Interviewer: The target is the bacillithiol system redox-active protein YtxJ from a Hydrogenedentes bacterium: MKALTSLPELDDCLIASAEKPVLIFKHSTACPISSQAYHEVAKYIQNASESDPKVYLVKVIEARPVSNQIADELALQHKSPQLILVKDRSVLWSSSHYGINEQAIREAVTGRRHSQS

The starting nanobody, numbered sequentially along its chain, is: QVQLVESGGGLVQAGGSLRLSCAASGNISKTKSWGWYRQTPGSQRELVATIRFYKDYGAGNTNYVDSVKGRFTISGDNAKNTVYLQMSSLKPEDTAVYYCNLNARLEGAPRRYDYWGQGTQVTVSS

Co-folded model of the target and the binder:
């Protein structure tokens, strides 16, 4: 998965979401729950096809400006870990903490979604 | 509700300068993108310049159409919800109605929208 480390990179990611949905994964390297979520996102990626949404990583401590900007841009309360499905700069689905698992991600990208608040 | 009011247009001699302003009403997000567009009768609106603002980091990327590079400068005051277009070395072909565009979200709203001003006439005489 590709890391977003700057605001211009975030802008490019959000622009790309106009043509095809993208996944943005907020991750904390210091958190066991976030490490488990990372493993589940990695499983999704391993089984993803070219037509599936690409995953972009945001390390919430190391890239705090990017993490804060996502919350403001999408009008979505920050959580960590948090996985966000974005189409045309709008949230289609999001999940956090233990709600981030491979099956939930697959259901979200195929249109059978249940957002976790 | 967001409304945009352009000002600063008028008649100027070729080689002259004008500064356009556009102010937005409403409680809009600090994350926003502005554009200046222009239109002559019988043509589609043409993008002139854009500027991006971030919540905590001021101005981001700017872009210009080639015909105005080096002559026009887009800038803004994000706290005042205002964008400017400084136009220098004006040519008769710059004559058009200039529109400001804002892509922004009202605070508390879930989506971003494009808002348009009513336009201001710029006329450059030879």
């Amino acid at each position: 998965m590709k890391a977003l480390t700057s605001l211009p990179e975030l802008d490019d990611c959000l622009i790309a979401s106009a043509e095809k949905p993208v996944l943005i994964f907020k991750h904390s390297t210091a958190c066991p729950i976030s490490s488990q979520a990372y493993h589940e996102v990695a499983k999704y990626i391993q089984n993803a096809s070219e037509s599936d949404p690409k995953v972009y990583l945001v390390k919430v401590i190391e890239a705090r400006p990017v993490s804060n900007q996502i919350a403001d841009e999408l009008a979505l309360q920050h959580k960590s870990p948090q996985l966000i499905l974005v189409k045309d700069r709008s949230v289609l689905w999001s999940s956090s903490h233990y709600g981030i698992n491979e099956q939930a991600i697959r259901e979200a990208v195929t249109g059978r979604r249940h957002s976790q608040s | 509700q967001v409304q945009l009011v352009e000002s600063g247009g008028g008649l100027v001699q070729a080689g002259g300068s004008l500064r356009l302003s556009c102010a937005a009403s409403g409680n809009i997000s600090k994350t926003k993108s502005w554009g200046w567009y222009r239109q002559t009768p019988g043509s589609q609106r043409e993008l002139v310049a854009t500027i991006r603002f971030y919540k905590d980091y001021g101005a981001g990327n700017t872009n210009y159409v080639d015909s105005v590079k080096g002559r026009f400068t887009i800038s803004g005051d994000n706290a005042k919800n205002t964008v400017y277009l400084q136009m220098s070395s004006l040519k008769p072909e710059d004559t058009a109605v200039y529109y400001c565009n804002l892509n922004a979200r009202l605070e508390g709203a879930p989506r971003r929208y494009d808002y348009w001003g009513q336009g201001t006439q710029v006329t450059v005489s030879s």

Designer: All structures and effects on binding here come from computation, not from measurement.

Interviewer: The first mutant is Lys55→Arg, in the binder's CDR2, where the lysine lies against the target's Asp72. What happens?

Designer: Predicted binding is essentially unchanged, so the starting design stays as the template, our running best. Arginine still rests on Asp72 and adds a backbone hydrogen bond with the target's Gln69. Both side chains are long and positive, which may make them interchangeable beside this acid.

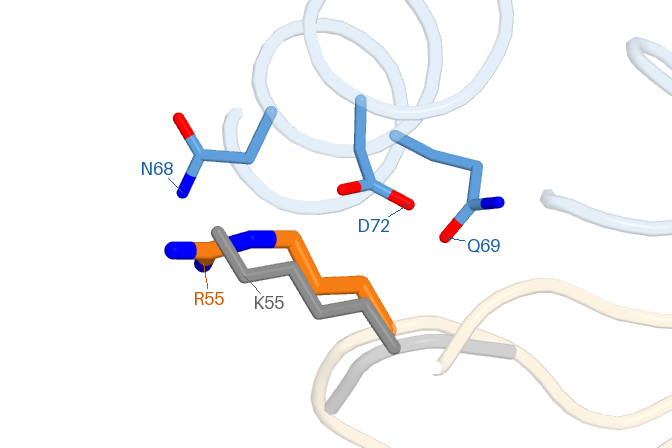
Lys55→Arg near the target's Asn68, Gln69 and Asp72, with the old side chain gray, the new one orange and target residues blue. In every panel, a dashed line is a polar contact in that particular model; the text goes by what most predictions agree on, which may be fewer bonds.

Interviewer: What about Arg52→Leu/Arg105→Val/Ala109→Met? In CDR2, Arg52 forms salt bridges with the target's Asp11 and Glu73, and sits near its Arg89. In CDR3, Arg105 pairs with the target's Asp72, hydrogen-bonds to its backbone and touches Ala75, which Ala109 only grazes.

Designer: This is a poorer predicted binder, with no reliable placement on the target. Hydrophobic side chains cannot replace the arginines' salt bridges, a plausible cause, but the three mutations cannot be judged separately.

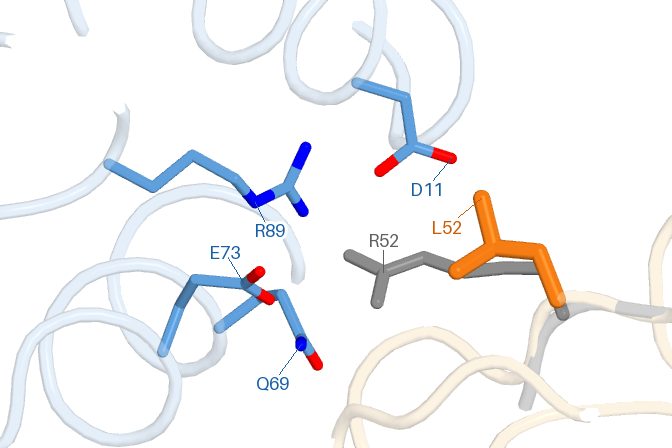
Arg52→Leu, overlaid on the template's pose, with the target's Asp11, Gln69, Glu73 and Arg89.

Interviewer: Tyr54, in CDR2, packs against the target's Leu7, Asp11 and Gln69 and hydrogen-bonds to Asp11. How does Tyr54→Phe fare?

Designer: Predicted binding is reduced, and the model no longer settles on a pose. Phenylalanine keeps the ring and lacks only the hydroxyl, so the hydrogen bond to Asp11 probably matters.

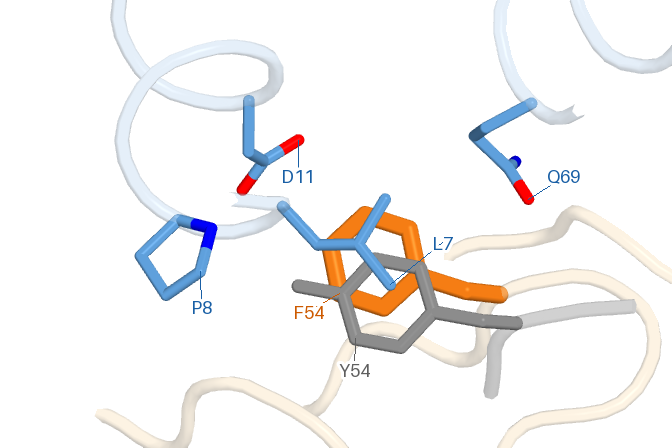
Tyr54→Phe beside the target's Leu7, Pro8, Asp11 and Gln69.

Interviewer: And Tyr54→His/Lys55→Asn/Arg105→Tyr? That alters the tyrosine at the target's Asp11, along with the lysine and arginine at its Asp72.

Designer: The mutant is a poorer predicted binder, and its docking is uncertain. Histidine has less reach than tyrosine, and both positive charges beside Asp72 disappear. Any of these changes could be responsible.

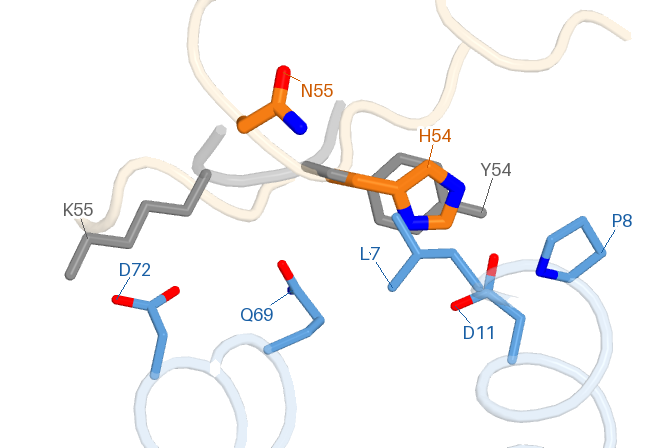
Tyr54→His/Lys55→Asn, overlaid on the template's pose, with the target's Leu7, Asp11, Gln69 and Asp72.

Interviewer: Suppose the lysine resting on the target's Asp72 changes alone, as Lys55→Ser?

Designer: That reduces predicted binding and leaves no trustworthy pose. Since arginine is tolerated and serine is not, the position seems to need length, positive charge or both.

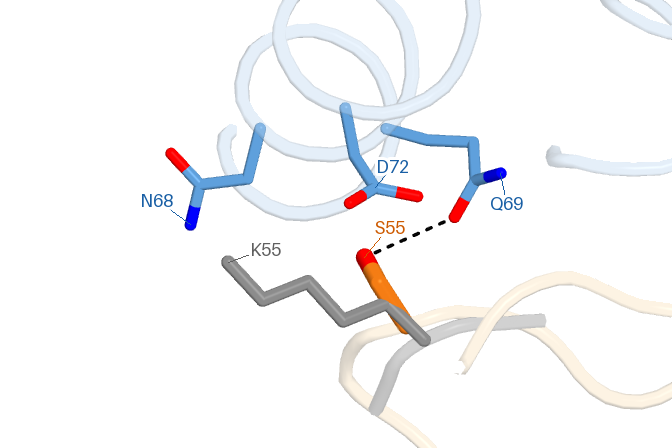
Lys55→Ser near the target's Asn68, Gln69 and Asp72.

Interviewer: Tyr54→Arg puts a positive charge where the ring meets the target's Leu7, Asp11 and Gln69. What is the result?

Designer: It gives a poorer predicted binder that the model cannot place with confidence. Arginine could in principle pair with Asp11, but the binder's Arg52 already does so. My inference is that this spot needs tyrosine's ring and hydroxyl together.

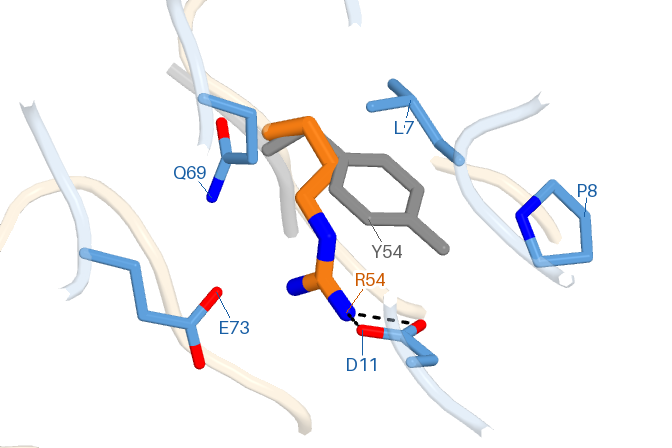
Tyr54→Arg among the target's Leu7, Pro8, Asp11, Gln69 and Glu73.

Interviewer: Another CDR2 tyrosine lies on the target's Leu7 and Pro65. What does Tyr57→Asn do?

Designer: Predicted binding is reduced, with no dependable pose. Leucine and proline offer a nonpolar surface that a broad ring can cover, and a small polar amide probably covers it badly.

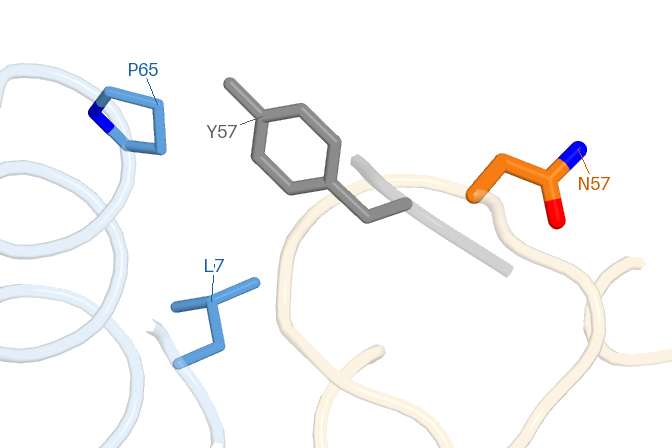
Tyr57→Asn, overlaid on the template's pose, with the target's Leu7 and Pro65.

Interviewer: Then Tyr57→His/Arg112→Lys? It changes that same ring on the target's Leu7 and Pro65, plus a CDR3 arginine close to the target's Arg89.

Designer: It is a poorer predicted binder, again without a clear pose. Histidine is smaller and more polar than tyrosine, and lysine keeps a positive charge that could face Arg89. I can't separate their effects.

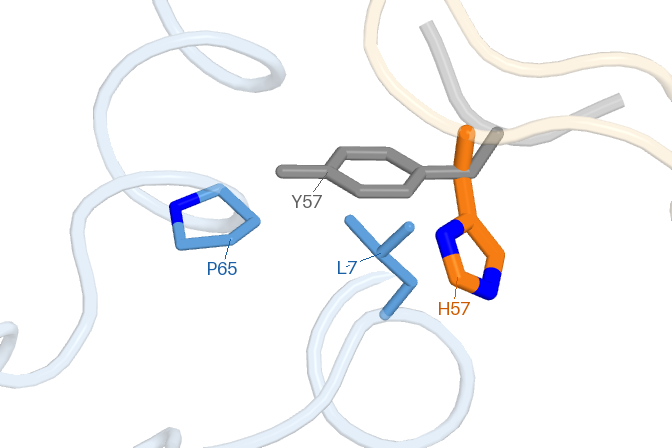
Tyr57→His beside the target's Leu7 and Pro65.

Interviewer: How about Tyr54→Leu/Arg111→Gly? The tyrosine packs on the target's Leu7 and Gln69 and bonds to Asp11, while Arg111, in CDR3, hydrogen-bonds to the target's Ser90.

Designer: Predicted binding is reduced and the placement is unresolved, so the template is still the starting design. Leucine cannot bond to Asp11, which fits the other substitutions at 54. Glycine may also contribute, by removing a side chain and loosening the loop.

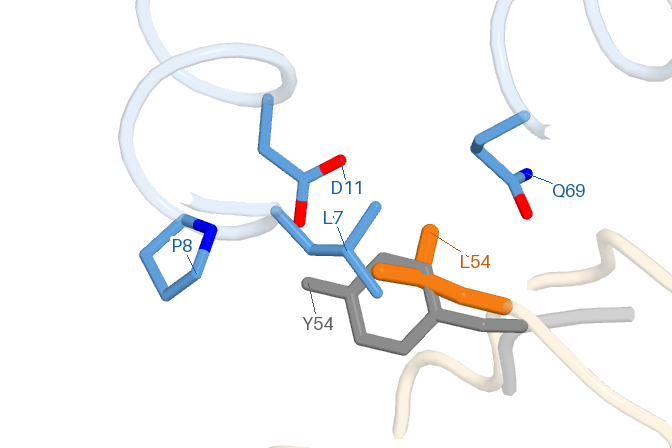
Tyr54→Leu near the target's Leu7, Pro8, Asp11 and Gln69.

Interviewer: Arg112→Tyr changes the CDR3 arginine that sits near the like charge of the target's Arg89. How does it compare?

Designer: It is a far better predicted binder and becomes the template. The tyrosine packs against the target's Glu73 and Arg89 and hydrogen-bonds to the Glu73 backbone. The binder's Asn103 also gains a hydrogen bond to Arg89. The likely reason is that a repulsive charge gives way to a neutral ring that can lie along those long side chains.

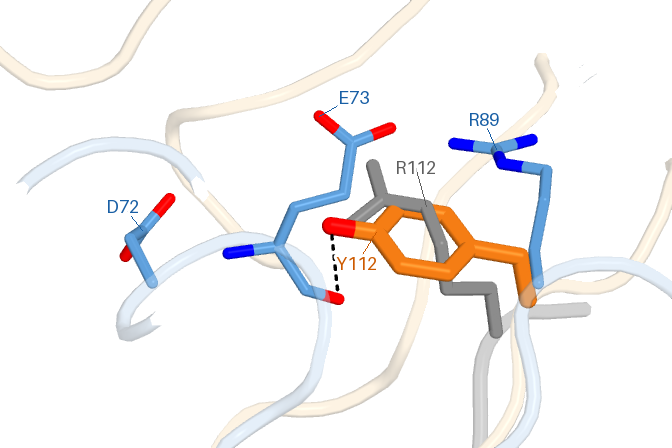
Arg112→Tyr with the target's Asp72, Glu73 and Arg89.

Interviewer: On that template comes Lys30→Arg/Ser33→Thr/Asn103→Asp. The two CDR1 residues have no steady contact with the target, and Asn103, in CDR3, has that bond to its Arg89. What follows?

Designer: Predicted binding is improved, and all three mutations are carried forward. Asp103 forms a salt bridge with Arg89, while Arg30 and Thr33 stay out of steady contact. The binder's Tyr112 adds a hydrogen bond to the target's Glu73 side chain, and its Arg52 is no longer close to Arg89. The new charge pair is the most obvious explanation, though no mutant isolates it.

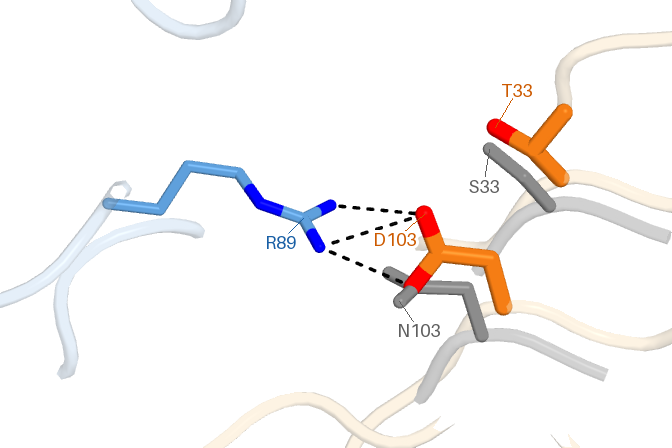
Asn103→Asp and Ser33→Thr, with the target's Arg89.

Interviewer: What of Tyr57→Phe/Tyr112→Thr? In this template, Tyr57 packs on the target's Leu7, Pro65 and Asn68 and hydrogen-bonds to Asn68. Tyr112 bonds to the target's Glu73 and lies against it and Arg89.

Designer: Predicted binding is greatly reduced. Phe57 keeps Leu7 and Pro65 but loses Asn68, and Thr112 merely brushes Arg89. The salt bridges from the binder's Asp103 and Arg105 vanish, and its Arg52 is near Arg89 again. New links from Lys55 to the target's Gln69 and from Arg111 to its Asp88 evidently don't compensate. I suspect the missing ring at 112, but the lost hydroxyl at 57 may share the blame.

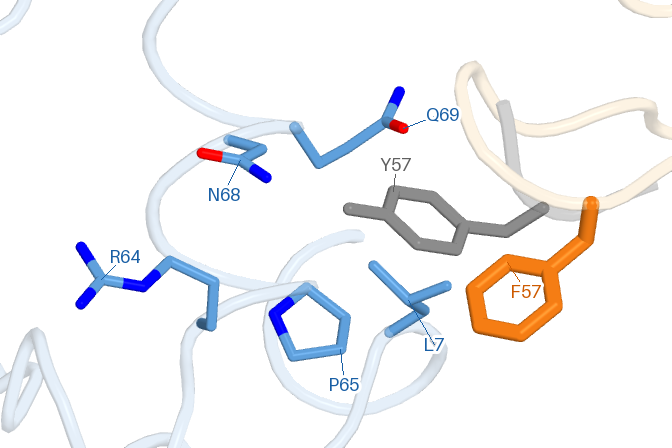
Tyr57→Phe with the target's Leu7, Arg64, Pro65, Asn68 and Gln69.

Interviewer: Tyr54→Asp/Asp103→Trp replaces the tyrosine on the target's Leu7, Asp11 and Gln69, and the acid paired with its Arg89. What comes out?

Designer: A much poorer predicted binder, in a different pose. Asp54 has no steady contact, and Trp103 lies against the target's Lys43, Asn47 and Glu102, with a hydrogen bond to Gln46. In the original pose, Asp54 would probably repel Asp11, and tryptophan could not form the salt bridge. New contacts elsewhere need not signal a better design.

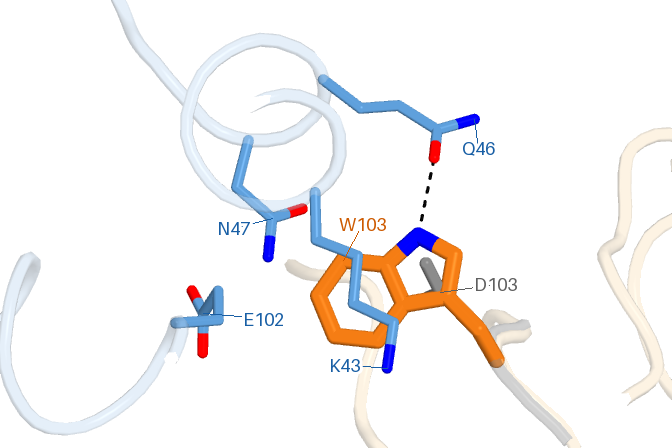
Asp103→Trp with the target's Lys43, Gln46, Asn47 and Glu102, the template overlaid on the mutant's pose.

Interviewer: Asp103→Glu lengthens the acid facing the target's Arg89 by one carbon. What effect does that have?

Designer: Predicted binding is sharply reduced. The salt bridge survives, but the binder's Tyr112 loses its hydrogen bond to the target's Glu73 side chain. The extra length may disturb the fit around Arg89, although the contacts hardly explain so large a drop.

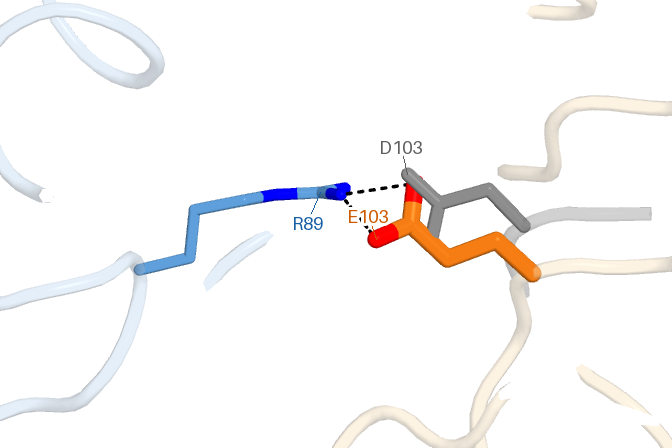
Asp103→Glu beside the target's Arg89.

Interviewer: Asp56, in CDR2, has no steady contact with the target. How does Asp56→Ile do?

Designer: It makes a poorer predicted binder. Isoleucine only skims the target's Asn68, while the binder's Tyr57 stops packing on that residue and Tyr112 loses its bond to the target's Glu73 side chain. Perhaps the aspartate helps shape the loop without touching the target.

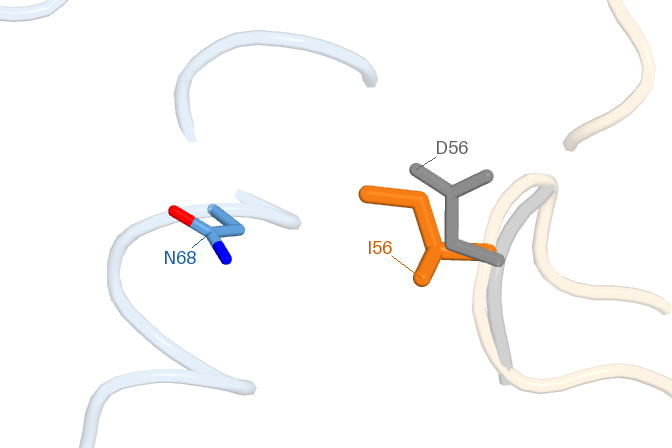
Asp56→Ile near the target's Asn68.

Interviewer: And Asp103→Tyr, at the salt bridge with the target's Arg89?

Designer: Predicted binding is greatly reduced, and no convincing pose emerges. Tyrosine removes the charge and adds bulk. Taken with glutamate and tryptophan, this suggests that position 103 needs a short side chain.

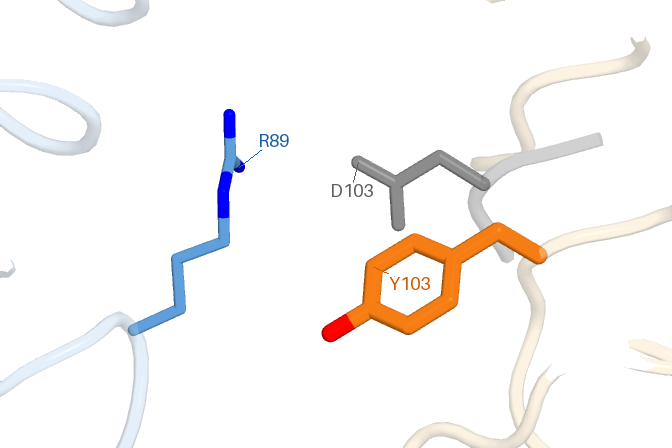
Asp103→Tyr beside the target's Arg89.

Interviewer: Arg105→Gln/Glu107→Ala changes two CDR3 residues. Arg105 has a salt bridge to the target's Asp72 and a hydrogen bond to its backbone, while Glu107 has no steady contact. How does it turn out?

Designer: It is a better predicted binder and becomes the template. Gln105 hydrogen-bonds to the backbone of the target's Glu73, and Ala107 has no steady contact. The binder's Lys55 now forms a salt bridge with Asp72, and its Pro110 packs on the target's Ala75. In exchange, Thr31 in CDR1 loses its bond to Asp72, Tyr57 its packing on Asn68, and Tyr112 its bond to the Glu73 backbone. Lys55 seems to take over the charge pairing, and dropping Glu107 may help near an acidic surface, but neither mutation can be credited alone.

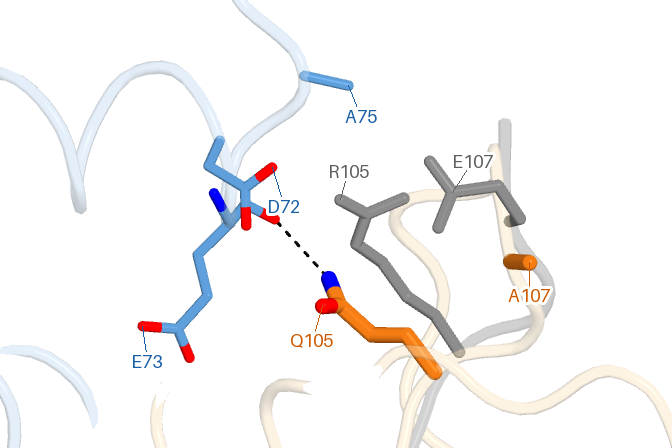
Arg105→Gln/Glu107→Ala with the target's Asp72, Glu73 and Ala75.

Interviewer: Which design is best overall?

Designer: That last one, which carries Lys30→Arg/Ser33→Thr/Asn103→Asp/Arg105→Gln/Glu107→Ala/Arg112→Tyr. It is a far better predicted binder than the start, with a confidently modelled interface: QVQLVESGGGLVQAGGSLRLSCAASGNISRTKTWGWYRQTPGSQRELVATIRFYKDYGAGNTNYVDSVKGRFTISGDNAKNTVYLQMSSLKPEDTAVYYCNLDAQLAGAPRYYDYWGQGTQVTVSS

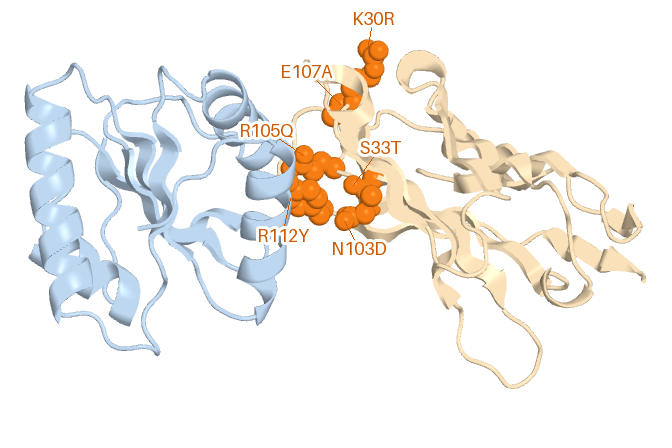
The final complex, with the target pale blue, the binder pale orange and side chains that differ from the start as orange spheres.

Interviewer: So what does this target want from a binder?

Designer: The predictions favor positive CDR2 side chains against the acids on the target's helices: Arg52 at Asp11 and Glu73, and a long basic residue at 55 beside Asp72. They favor Tyr54, with its ring on the target's Leu7 and Gln69 and its hydroxyl on Asp11, and Tyr57, covering Leu7 and Pro65 and bonding to Asn68.

Around the target's Arg89, they favor a short acid at binder position 103 and a tyrosine at 112 that also engages Glu73. The binder's Gln105 bonds to the Glu73 backbone, Thr31 bonds to Gln69 and Pro110 rests on Ala75, though none of those is tested alone.

The predictions argue against a positive charge at 112, anything longer or bulkier than aspartate at 103, serine at 55, and replacing either interface tyrosine in CDR2. They also caution against treating a residue such as Asp56 as free to change just because it makes no steady contact.